# Substitutions in a minibinder against an AraC-like DNA-binding protein

Target, an AraC-like DNA-binding protein from Pedobacter cryoconitis (possibly a single domain of it): MYGGGQEIKCSTMKNSESYNTMLLNRLLIFIEANIRDTSLNATVICDHLGVSRTVLYVRLRNSTCQTLHEFIKSVRLKRSLLLLQEERLNIGQIAYEVGFSSHSYFDRCFVDYFGFRPKDYSLNKPIVKKEAWN

Starting minibinder, 83 residues: NEFRRAFNIFLDAFEKSLKTNVSLKEAFSGFGFSEESLELLEKVKEEYKKAKSSKKKGSREKIRDALKKFIKLFQKIYKEPQQ

Computed backbone of the complex, before any changes:
Amino acid sequence: MYGGGQEIKCSTMKNSESYNTMLLNRLLIFIEANIRDTSLNATVICDHLGVSRTVLYVRLRNSTCQTLHEFIKSVRLKRSLLLLQEERLNIGQIAYEVGFSSHSYFDRCFVDYFGFRPKDYSLNKPIVKKEAWN
Amino acid sequence: NEFRRAFNIFLDAFEKSLKTNVSLKEAFSGFGFSEESLELLEKVKEEYKKAKSSKKKGSREKIRDALKKFIKLFQKIYKEPQQ
Repeated sequence: MYGGGQEIKCSTMKNSESYNTMLLNRLLIFIEANIRDTSLNATVICDHLGVSRTVLYVRLRNSTCQTLHEFIKSVRLKRSLLLLQEERLNIGQIAYEVGFSSHSYFDRCFVDYFGFRPKDYSLNKPIVKKEAWN
Repeated sequence: NEFRRAFNIFLDAFEKSLKTNVSLKEAFSGFGFSEESLELLEKVKEEYKKAKSSKKKGSREKIRDALKKFIKLFQKIYKEPQQ
């Protein structure tokens, strides 16, 4: 079940929640502060968090069902949505700004994660019509 | 920065609600959202769920549009308590 991102008080994680929540929050904060660093890795993260690789991997898998690489990628992809919405950077620039070293790899990961292409997100398409959005 | 972290947490809760079929009222229960906001979020969740399960032509556009609606609604809710 869900890790530290869901309202923090998720009932499915109650008794170990304070330690796991703190660790996952610290992980998220560190990833976001270093999001552009393409060399961000388990060694750097474990040193920062003060935990072993085993502890990090077990806690992360139990909380999110993801590997560390997958978790970092998900944070980067979610940040890229916000950048796309700002419409200040082109897609290649956004890939770099969120820590991907390849525009094509970013595009593939984005489609796999969200189900549509990054270039389709910024298109001027009506979202709000008479019956859809109140 | 705090907006970005809140956004990540919010989107994770939305995705887990989809996966576990828990209502958004339960998934966001400590967030203090109004009943009206939760109803709107639930409508968008259902649009997204329908689009994600569809393999029909045009489903990618529907997934995108539902996600855009979700993000705009989150931004509105997040801004209103502070602005």

The starting binder meets the target through its helices 1 and 4. Helix 1 lies across target Leu28, Lys78, Arg79, Leu82 and Tyr113. Helix 4 covers a largely hydrophobic patch formed by target Leu81, Phe114, Phe116 and Tyr121, and extends toward Gln85, Ile127 and Trp133. All structures and binding changes described here are computed, and none was measured in the laboratory.

Each design carries one substitution in the binder and is compared with the baseline, the best design up to that point.

## 1. Lys72Gln

Lys72Gln, in helix 4, is predicted to be tolerated. The lysine lies against target Ile127 and Trp133, whereas the shorter, neutral glutamine makes no persistent contact, and the binder shifts position. These contacts appear dispensable, and the starting design remains the baseline.

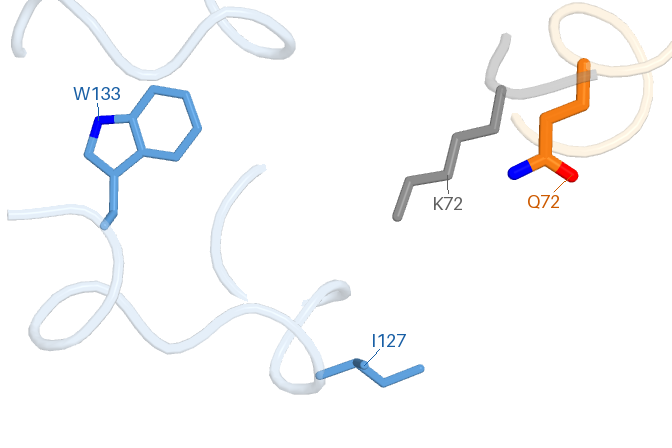
Lys72Gln beside target Ile127 and Trp133, with the old side chain in gray, the new one in orange and target residues in blue. Throughout, dashed lines are the polar contacts of just the one model drawn; a bond that most other predictions lack is treated as absent in the text.

## 2. Ile71Val

Ile71Val, also in helix 4, is predicted to strengthen binding. Isoleucine rests on target Leu81, while valine, one carbon smaller, meets target Gln85 as the binder repositions. The smaller branched side chain may let the helix seat more comfortably. This design becomes the baseline.

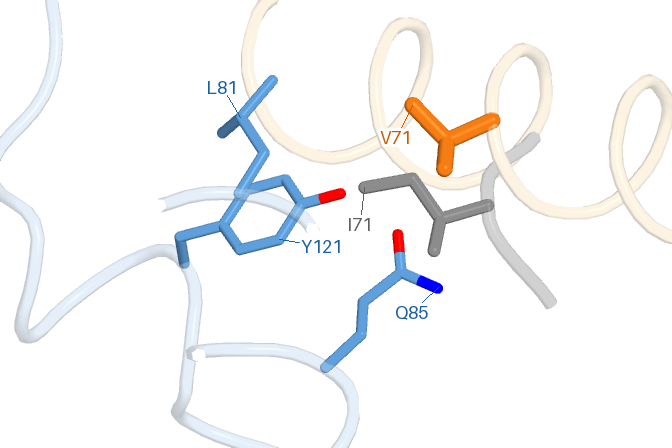
Ile71Val with target Leu81, Gln85 and Tyr121.

## 3. Ile9Lys

With Ile9Lys in helix 1, predicted affinity is essentially unchanged. Isoleucine only grazes target Asn25, whereas lysine donates a hydrogen bond to it. The binder also moves, and its Gln75 loses a hydrogen bond to target Gln85, so gain and loss may cancel. Ile9 is retained.

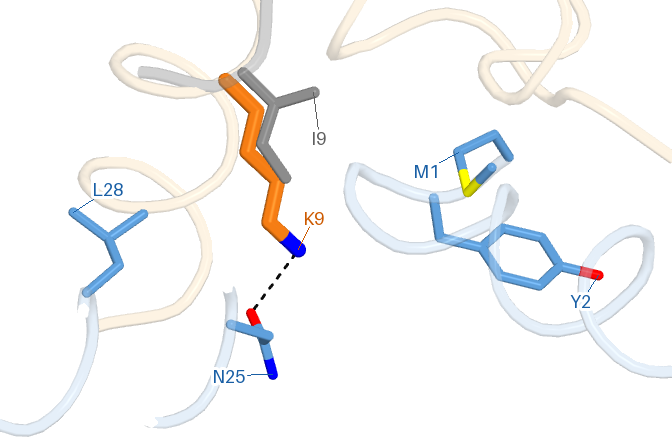
Ile9Lys near target Asn25 and Leu28.

## 4. Arg64Phe

Arg64Phe, in helix 4, is predicted to be severely damaging. Arginine lies along target Phe116, Asp120 and Tyr121 and hydrogen-bonds to the backbone of Asp120. Phenylalanine is rigid and has no side-chain donor, which may explain the loss, although the variant yields no reliable binding arrangement from which to read contacts. Arg64 stays.

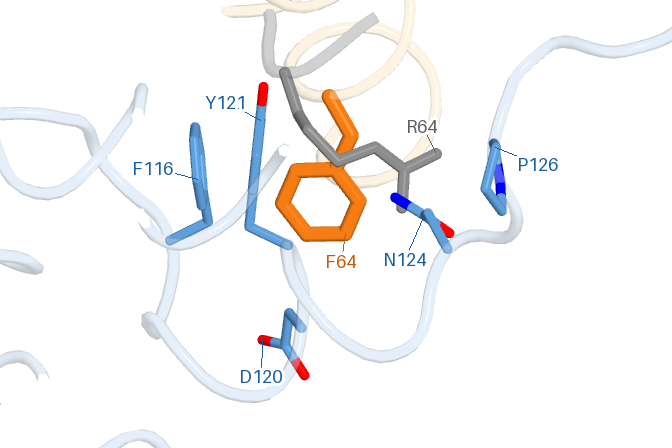
Arg64Phe with target Phe116, Asp120, Tyr121, Asn124 and Pro126.

## 5. Asp65Ser

Asp65Ser, in helix 4, is predicted to weaken binding. Neither side chain contacts the target consistently, but the binder moves and its Phe7 separates from target Lys78. The effect may be indirect, through altered charge or helix stability; the local contacts do not explain it. Asp65 is kept.

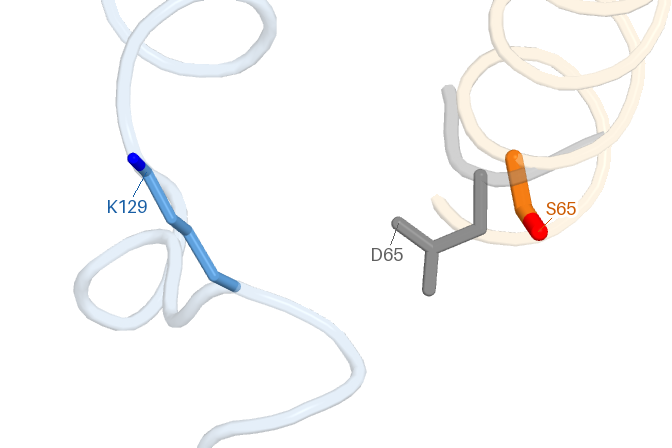
Asp65Ser near target Lys129.

## 6. Tyr48Met

With Tyr48Met in helix 3, predicted affinity increases. Neither residue engages the target, and as the binder shifts, its Gln75 loses the hydrogen bond to target Gln85. The contacts therefore do not account for the gain. One possibility is that flexible methionine alters how the binder's own helices fit together. The baseline now carries Met48 and Val71.

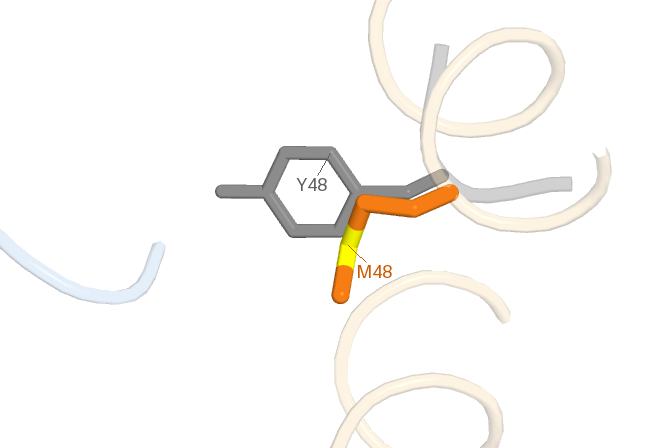
Tyr48Met, with no target residue close enough to be drawn.

## 7. Glu15Trp

Glu15Trp, in helix 1, is predicted to be neutral. Glutamate forms a salt bridge with target Lys78 and both touches and hydrogen-bonds to target Tyr113. Tryptophan instead leans on target Phe114, and binder Lys16 loses its hydrogen bond to the backbone of target Ser63. Aromatic contact may compensate for the lost polar interactions. The baseline keeps Glu15.

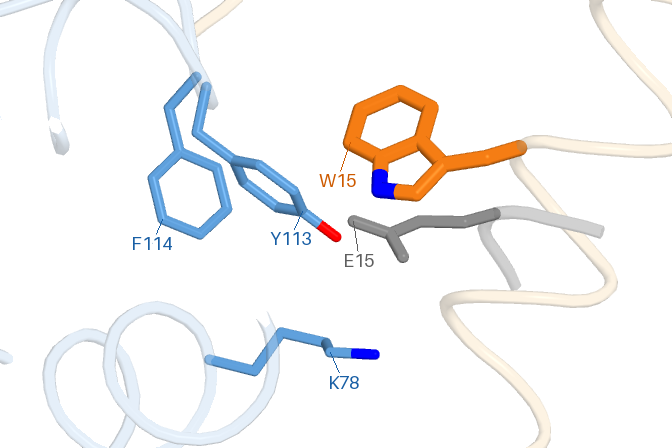
Glu15Trp with target Lys78, Tyr113 and Phe114.

## 8. Glu61Arg

Glu61Arg, a charge reversal in helix 4, has little predicted effect. Glutamate brushes target Ile127, and arginine finds no lasting partner. The binder shifts, and its Arg64 gives up a hydrogen bond to the backbone of target Lys125, apparently without cost. The substitution is not carried forward.

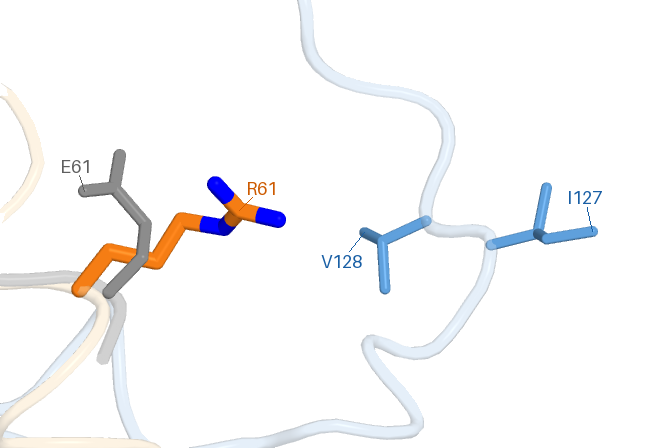
Glu61Arg beside target Ile127 and Val128.

## 9. Leu67Phe

Leu67Phe, in helix 4, is predicted to be tolerated. Both side chains sit against target Leu81, Phe114 and Phe116, so this patch seems to have room for a ring. In the adjusted complex, binder Val71 reaches target Leu81, while binder Lys16, Arg64 and Lys68 lose hydrogen bonds to the target's Ser63 backbone, Lys125 backbone and Asn124, respectively. With no net gain, Leu67 remains.

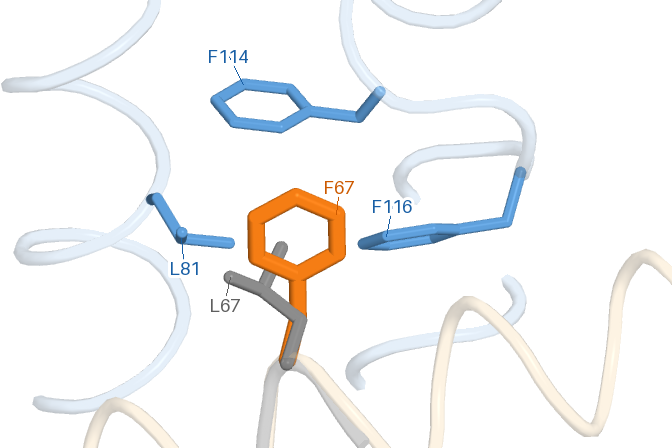
Leu67Phe against target Leu81, Phe114 and Phe116.

## 10. Val71Ile

Val71Ile, which restores the original helix 4 residue in the Met48 background, is predicted to impair binding. Valine touches target Gln85, while isoleucine touches Leu81 as well, and the binder is displaced. Together with design 2, this suggests that the extra bulk hinders the fit despite the added contact. Val71 is retained.

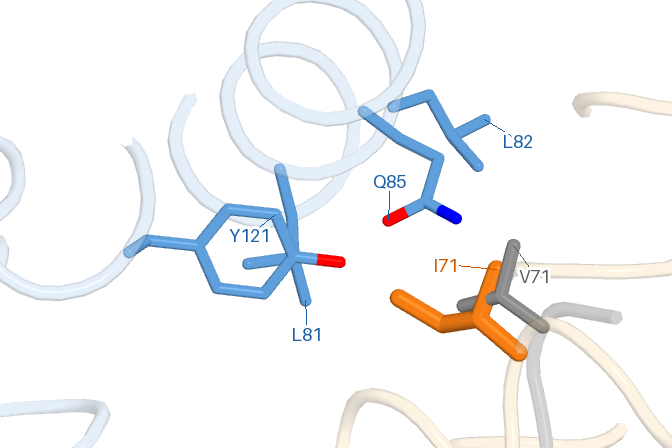
Val71Ile with target Leu81, Leu82, Gln85 and Tyr121.

## 11. Ile63Glu

With Ile63Glu in helix 4, predicted affinity decreases. Isoleucine presses against target Phe116, whereas glutamate only skims Phe114 and Phe116. The binder moves, and its Arg64 and Lys68 lose hydrogen bonds to the target's Lys125 backbone and Asn124, respectively. A carboxylate probably suits this aromatic surface poorly. The baseline is unchanged.

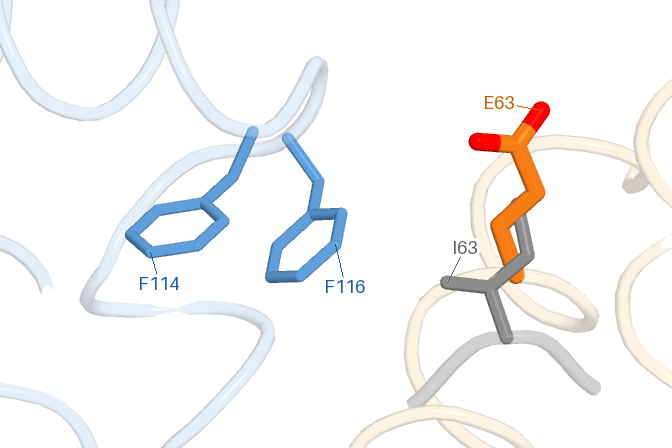
Ile63Glu next to target Phe114 and Phe116.

## 12. Arg64Glu

Arg64Glu, in helix 4, is predicted to weaken binding greatly. Glutamate still lies against target Phe116 and Tyr121 and touches Asp120, but it cannot reproduce arginine's hydrogen bonds to the target backbone at Asp120 and Lys125. The binder shifts, and its Lys68 loses the bond to target Asn124.

Repulsion from target Asp120 may contribute, but the similar result with phenylalanine suggests that losing the long, positively charged donor is the shared cause. Arg64 is kept.

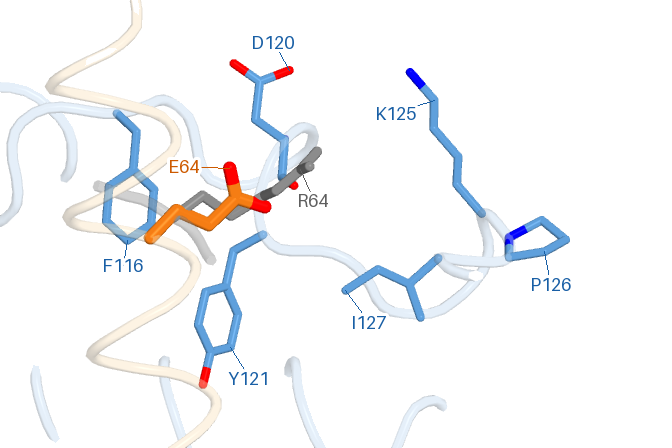
Arg64Glu with target Phe116, Asp120, Tyr121 and Lys125.

## 13. Leu67Asp

Leu67Asp, in helix 4, is predicted to be highly damaging. Leucine nestles among target Leu81, Phe114 and Phe116, whereas the aspartate variant cannot be placed on the target with confidence. Burying a short, charged side chain there would be costly. Given that phenylalanine is tolerated, hydrophobicity seems to matter more than exact shape. Leu67 stays.

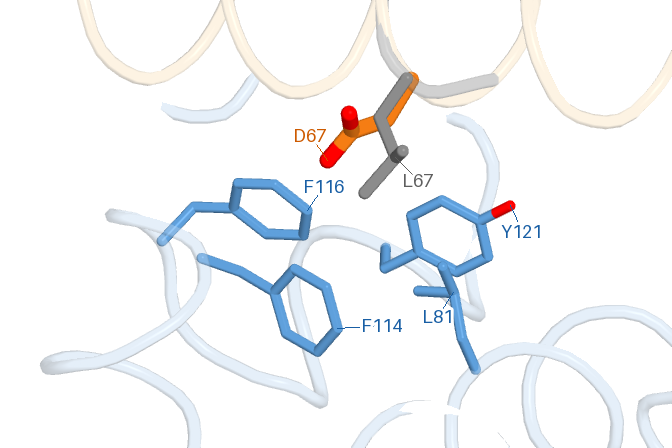
Leu67Asp, with the variant overlaid on the earlier design's pose, beside target Leu81, Phe114, Phe116 and Tyr121.

## 14. Lys68Gln

Lys68Gln, in helix 4, leaves predicted affinity about the same. Like lysine, glutamine rests against target Tyr121 and hydrogen-bonds to its backbone. The bond to target Asn124 disappears as the binder shifts, as does that between binder Arg64 and the target Lys125 backbone. A neutral donor appears sufficient here, though the baseline retains Lys68.

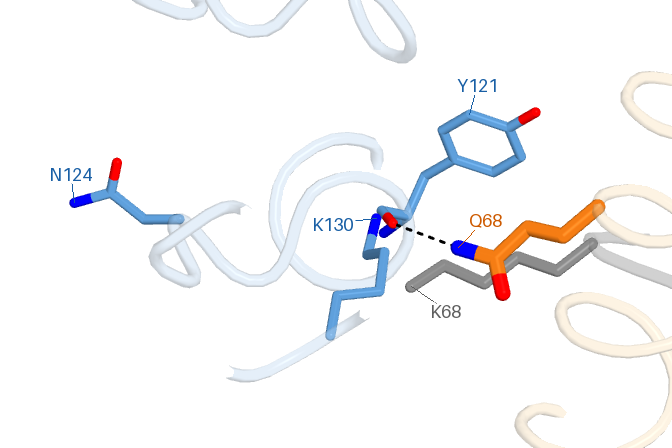
Lys68Gln with target Tyr121, Asn124 and Lys130.

## 15. Arg5Ser

Arg5Ser, in helix 1, is predicted to be neutral. Arginine lies across target Leu28 and Ile29, while the small serine makes only glancing contact with Ile29 and Glu32.

Elsewhere, binder Asn8 and Ile9 gain contact with target Glu32 and Ile29, respectively, and binder Glu61 hydrogen-bonds to the target Ile127 backbone. Binder Lys16 loses its bond to the target Ser63 backbone, and binder Leu67 parts from target Phe116. These changes may offset one another, and serine is not adopted.

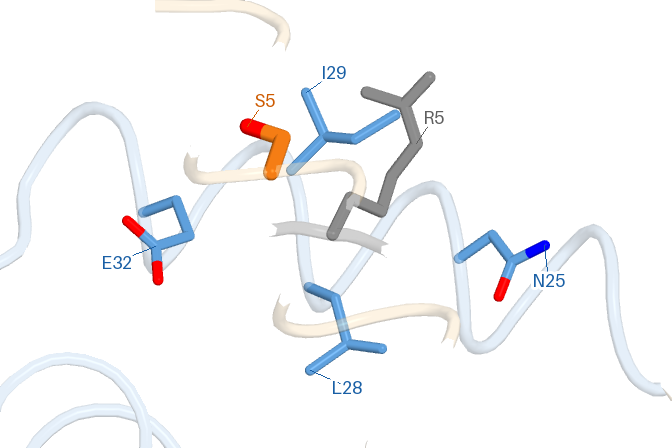
Arg5Ser with target Asn25, Leu28, Ile29 and Glu32.

## 16. Arg5Val

Arg5Val, at the same helix 1 position, is predicted to improve binding. Valine preserves arginine's contacts with target Leu28 and Ile29 and adds Glu32. Binder Glu61 gains a hydrogen bond to the target Ile127 backbone, but this also occurs with serine and is unlikely to be the whole explanation. A compact nonpolar side chain probably matches the aliphatic surface better than either arginine or serine. Val5 joins Met48 and Val71 in the baseline.

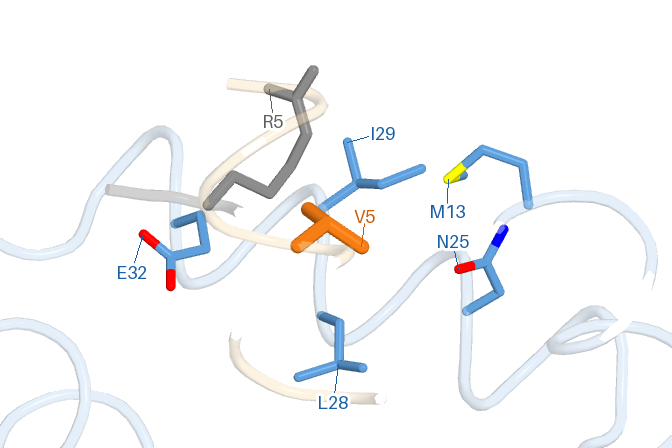
Arg5Val with target Asn25, Leu28, Ile29 and Glu32.

## 17. Lys19Arg

Lys19Arg, in helix 1, makes no appreciable difference to predicted binding. The positive charge is conserved, and although the binder's placement changes, neither side chain maintains contact with the target. Lys19 is left in place.

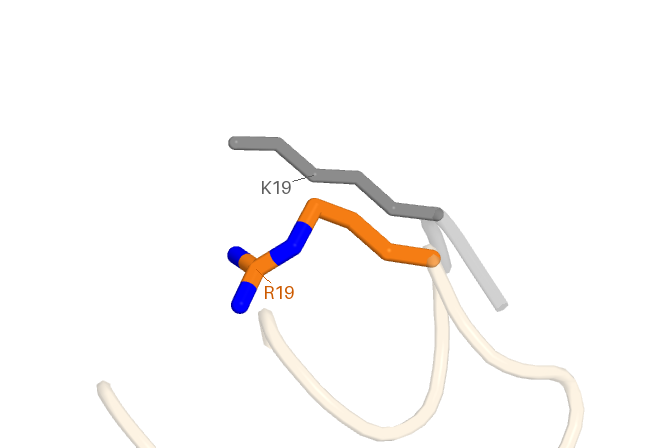
Lys19Arg, with no target residue near enough to be shown.

## 18. Asn1Ser

Asn1Ser, at the binder's nonhelical N terminus, is predicted to be tolerated. Asparagine lightly touches target Ile29, Glu32 and Ala33, and the smaller serine loses these contacts as the binder shifts. The terminus seems to contribute little, and Asn1 is kept.

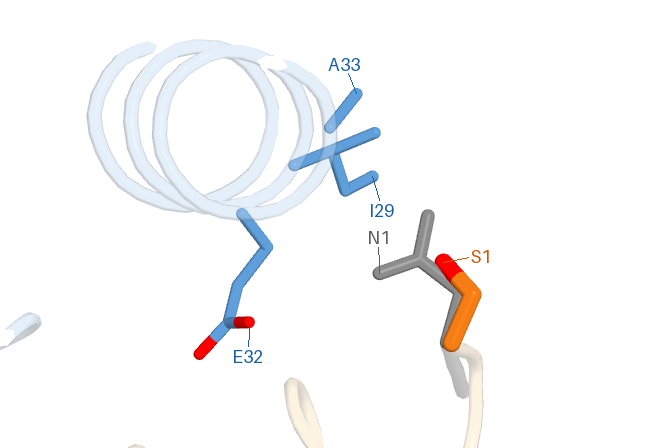
Asn1Ser near target Ile29, Glu32 and Ala33.

## 19. Phe33Ser

With Phe33Ser, in a binder loop, predicted affinity holds steady. Phenylalanine leans on target Ile8, whereas serine makes no sustained contact. The binder moves, and its Glu15 comes to rest against target Tyr113. The hydrophobic loop contact appears to be either minor or compensated. The baseline keeps Phe33.

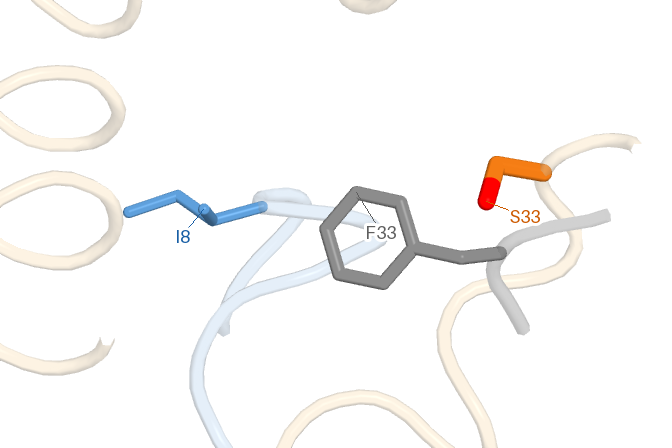
Phe33Ser beside target Ile8.

## Final design

The best design overall is Arg5Val/Tyr48Met/Ile71Val. Its interface is modelled with confidence, and it is predicted to bind much more strongly than the starting design.

Final sequence: NEFRVAFNIFLDAFEKSLKTNVSLKEAFSGFGFSEESLELLEKVKEEMKKAKSSKKKGSREKIRDALKKFVKLFQKIYKEPQQ

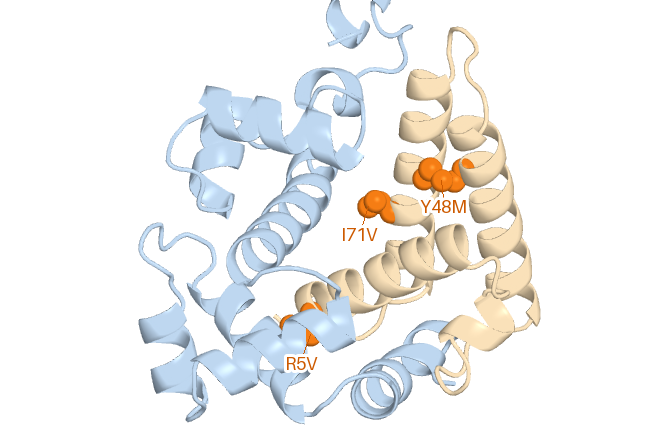
The final complex, with the target in pale blue, the binder in pale orange and the side chains that differ from the start as orange spheres.

## What the predictions favor against this target

The predictions favor a hydrophobic face on binder helix 4 with a polar anchor beside it. Position 67 calls for a sizeable nonpolar residue, leucine or phenylalanine, against target Leu81, Phe114 and Phe116, and position 63 suits isoleucine against target Phe116. Binder Arg64 lies along target Phe116 and Tyr121 while hydrogen-bonding to the backbone, where its bond to target Asp120 may matter more than the readily lost one to Lys125. At position 71, beside target Gln85, valine is favored over isoleucine.

On helix 1, the predictions favor a compact hydrophobic residue at position 5, facing target Leu28 and Ile29. Binder Phe3, Phe7 and Leu11 cover target Leu82 and Lys78, and binder Arg4 forms a salt bridge with target Glu32 in the final model, but these positions were not varied. Away from direct contact, Met48 is preferred to tyrosine and Asp65 to serine, for reasons that remain unclear.

Binder positions 1, 9, 15, 19, 33, 61, 68 and 72 each accept the substitution tried with little predicted change. The changes to avoid, according to the predictions, are acidic residues at 63, 64 or 67, phenylalanine in place of Arg64, serine at 65 and the extra bulk of isoleucine at 71.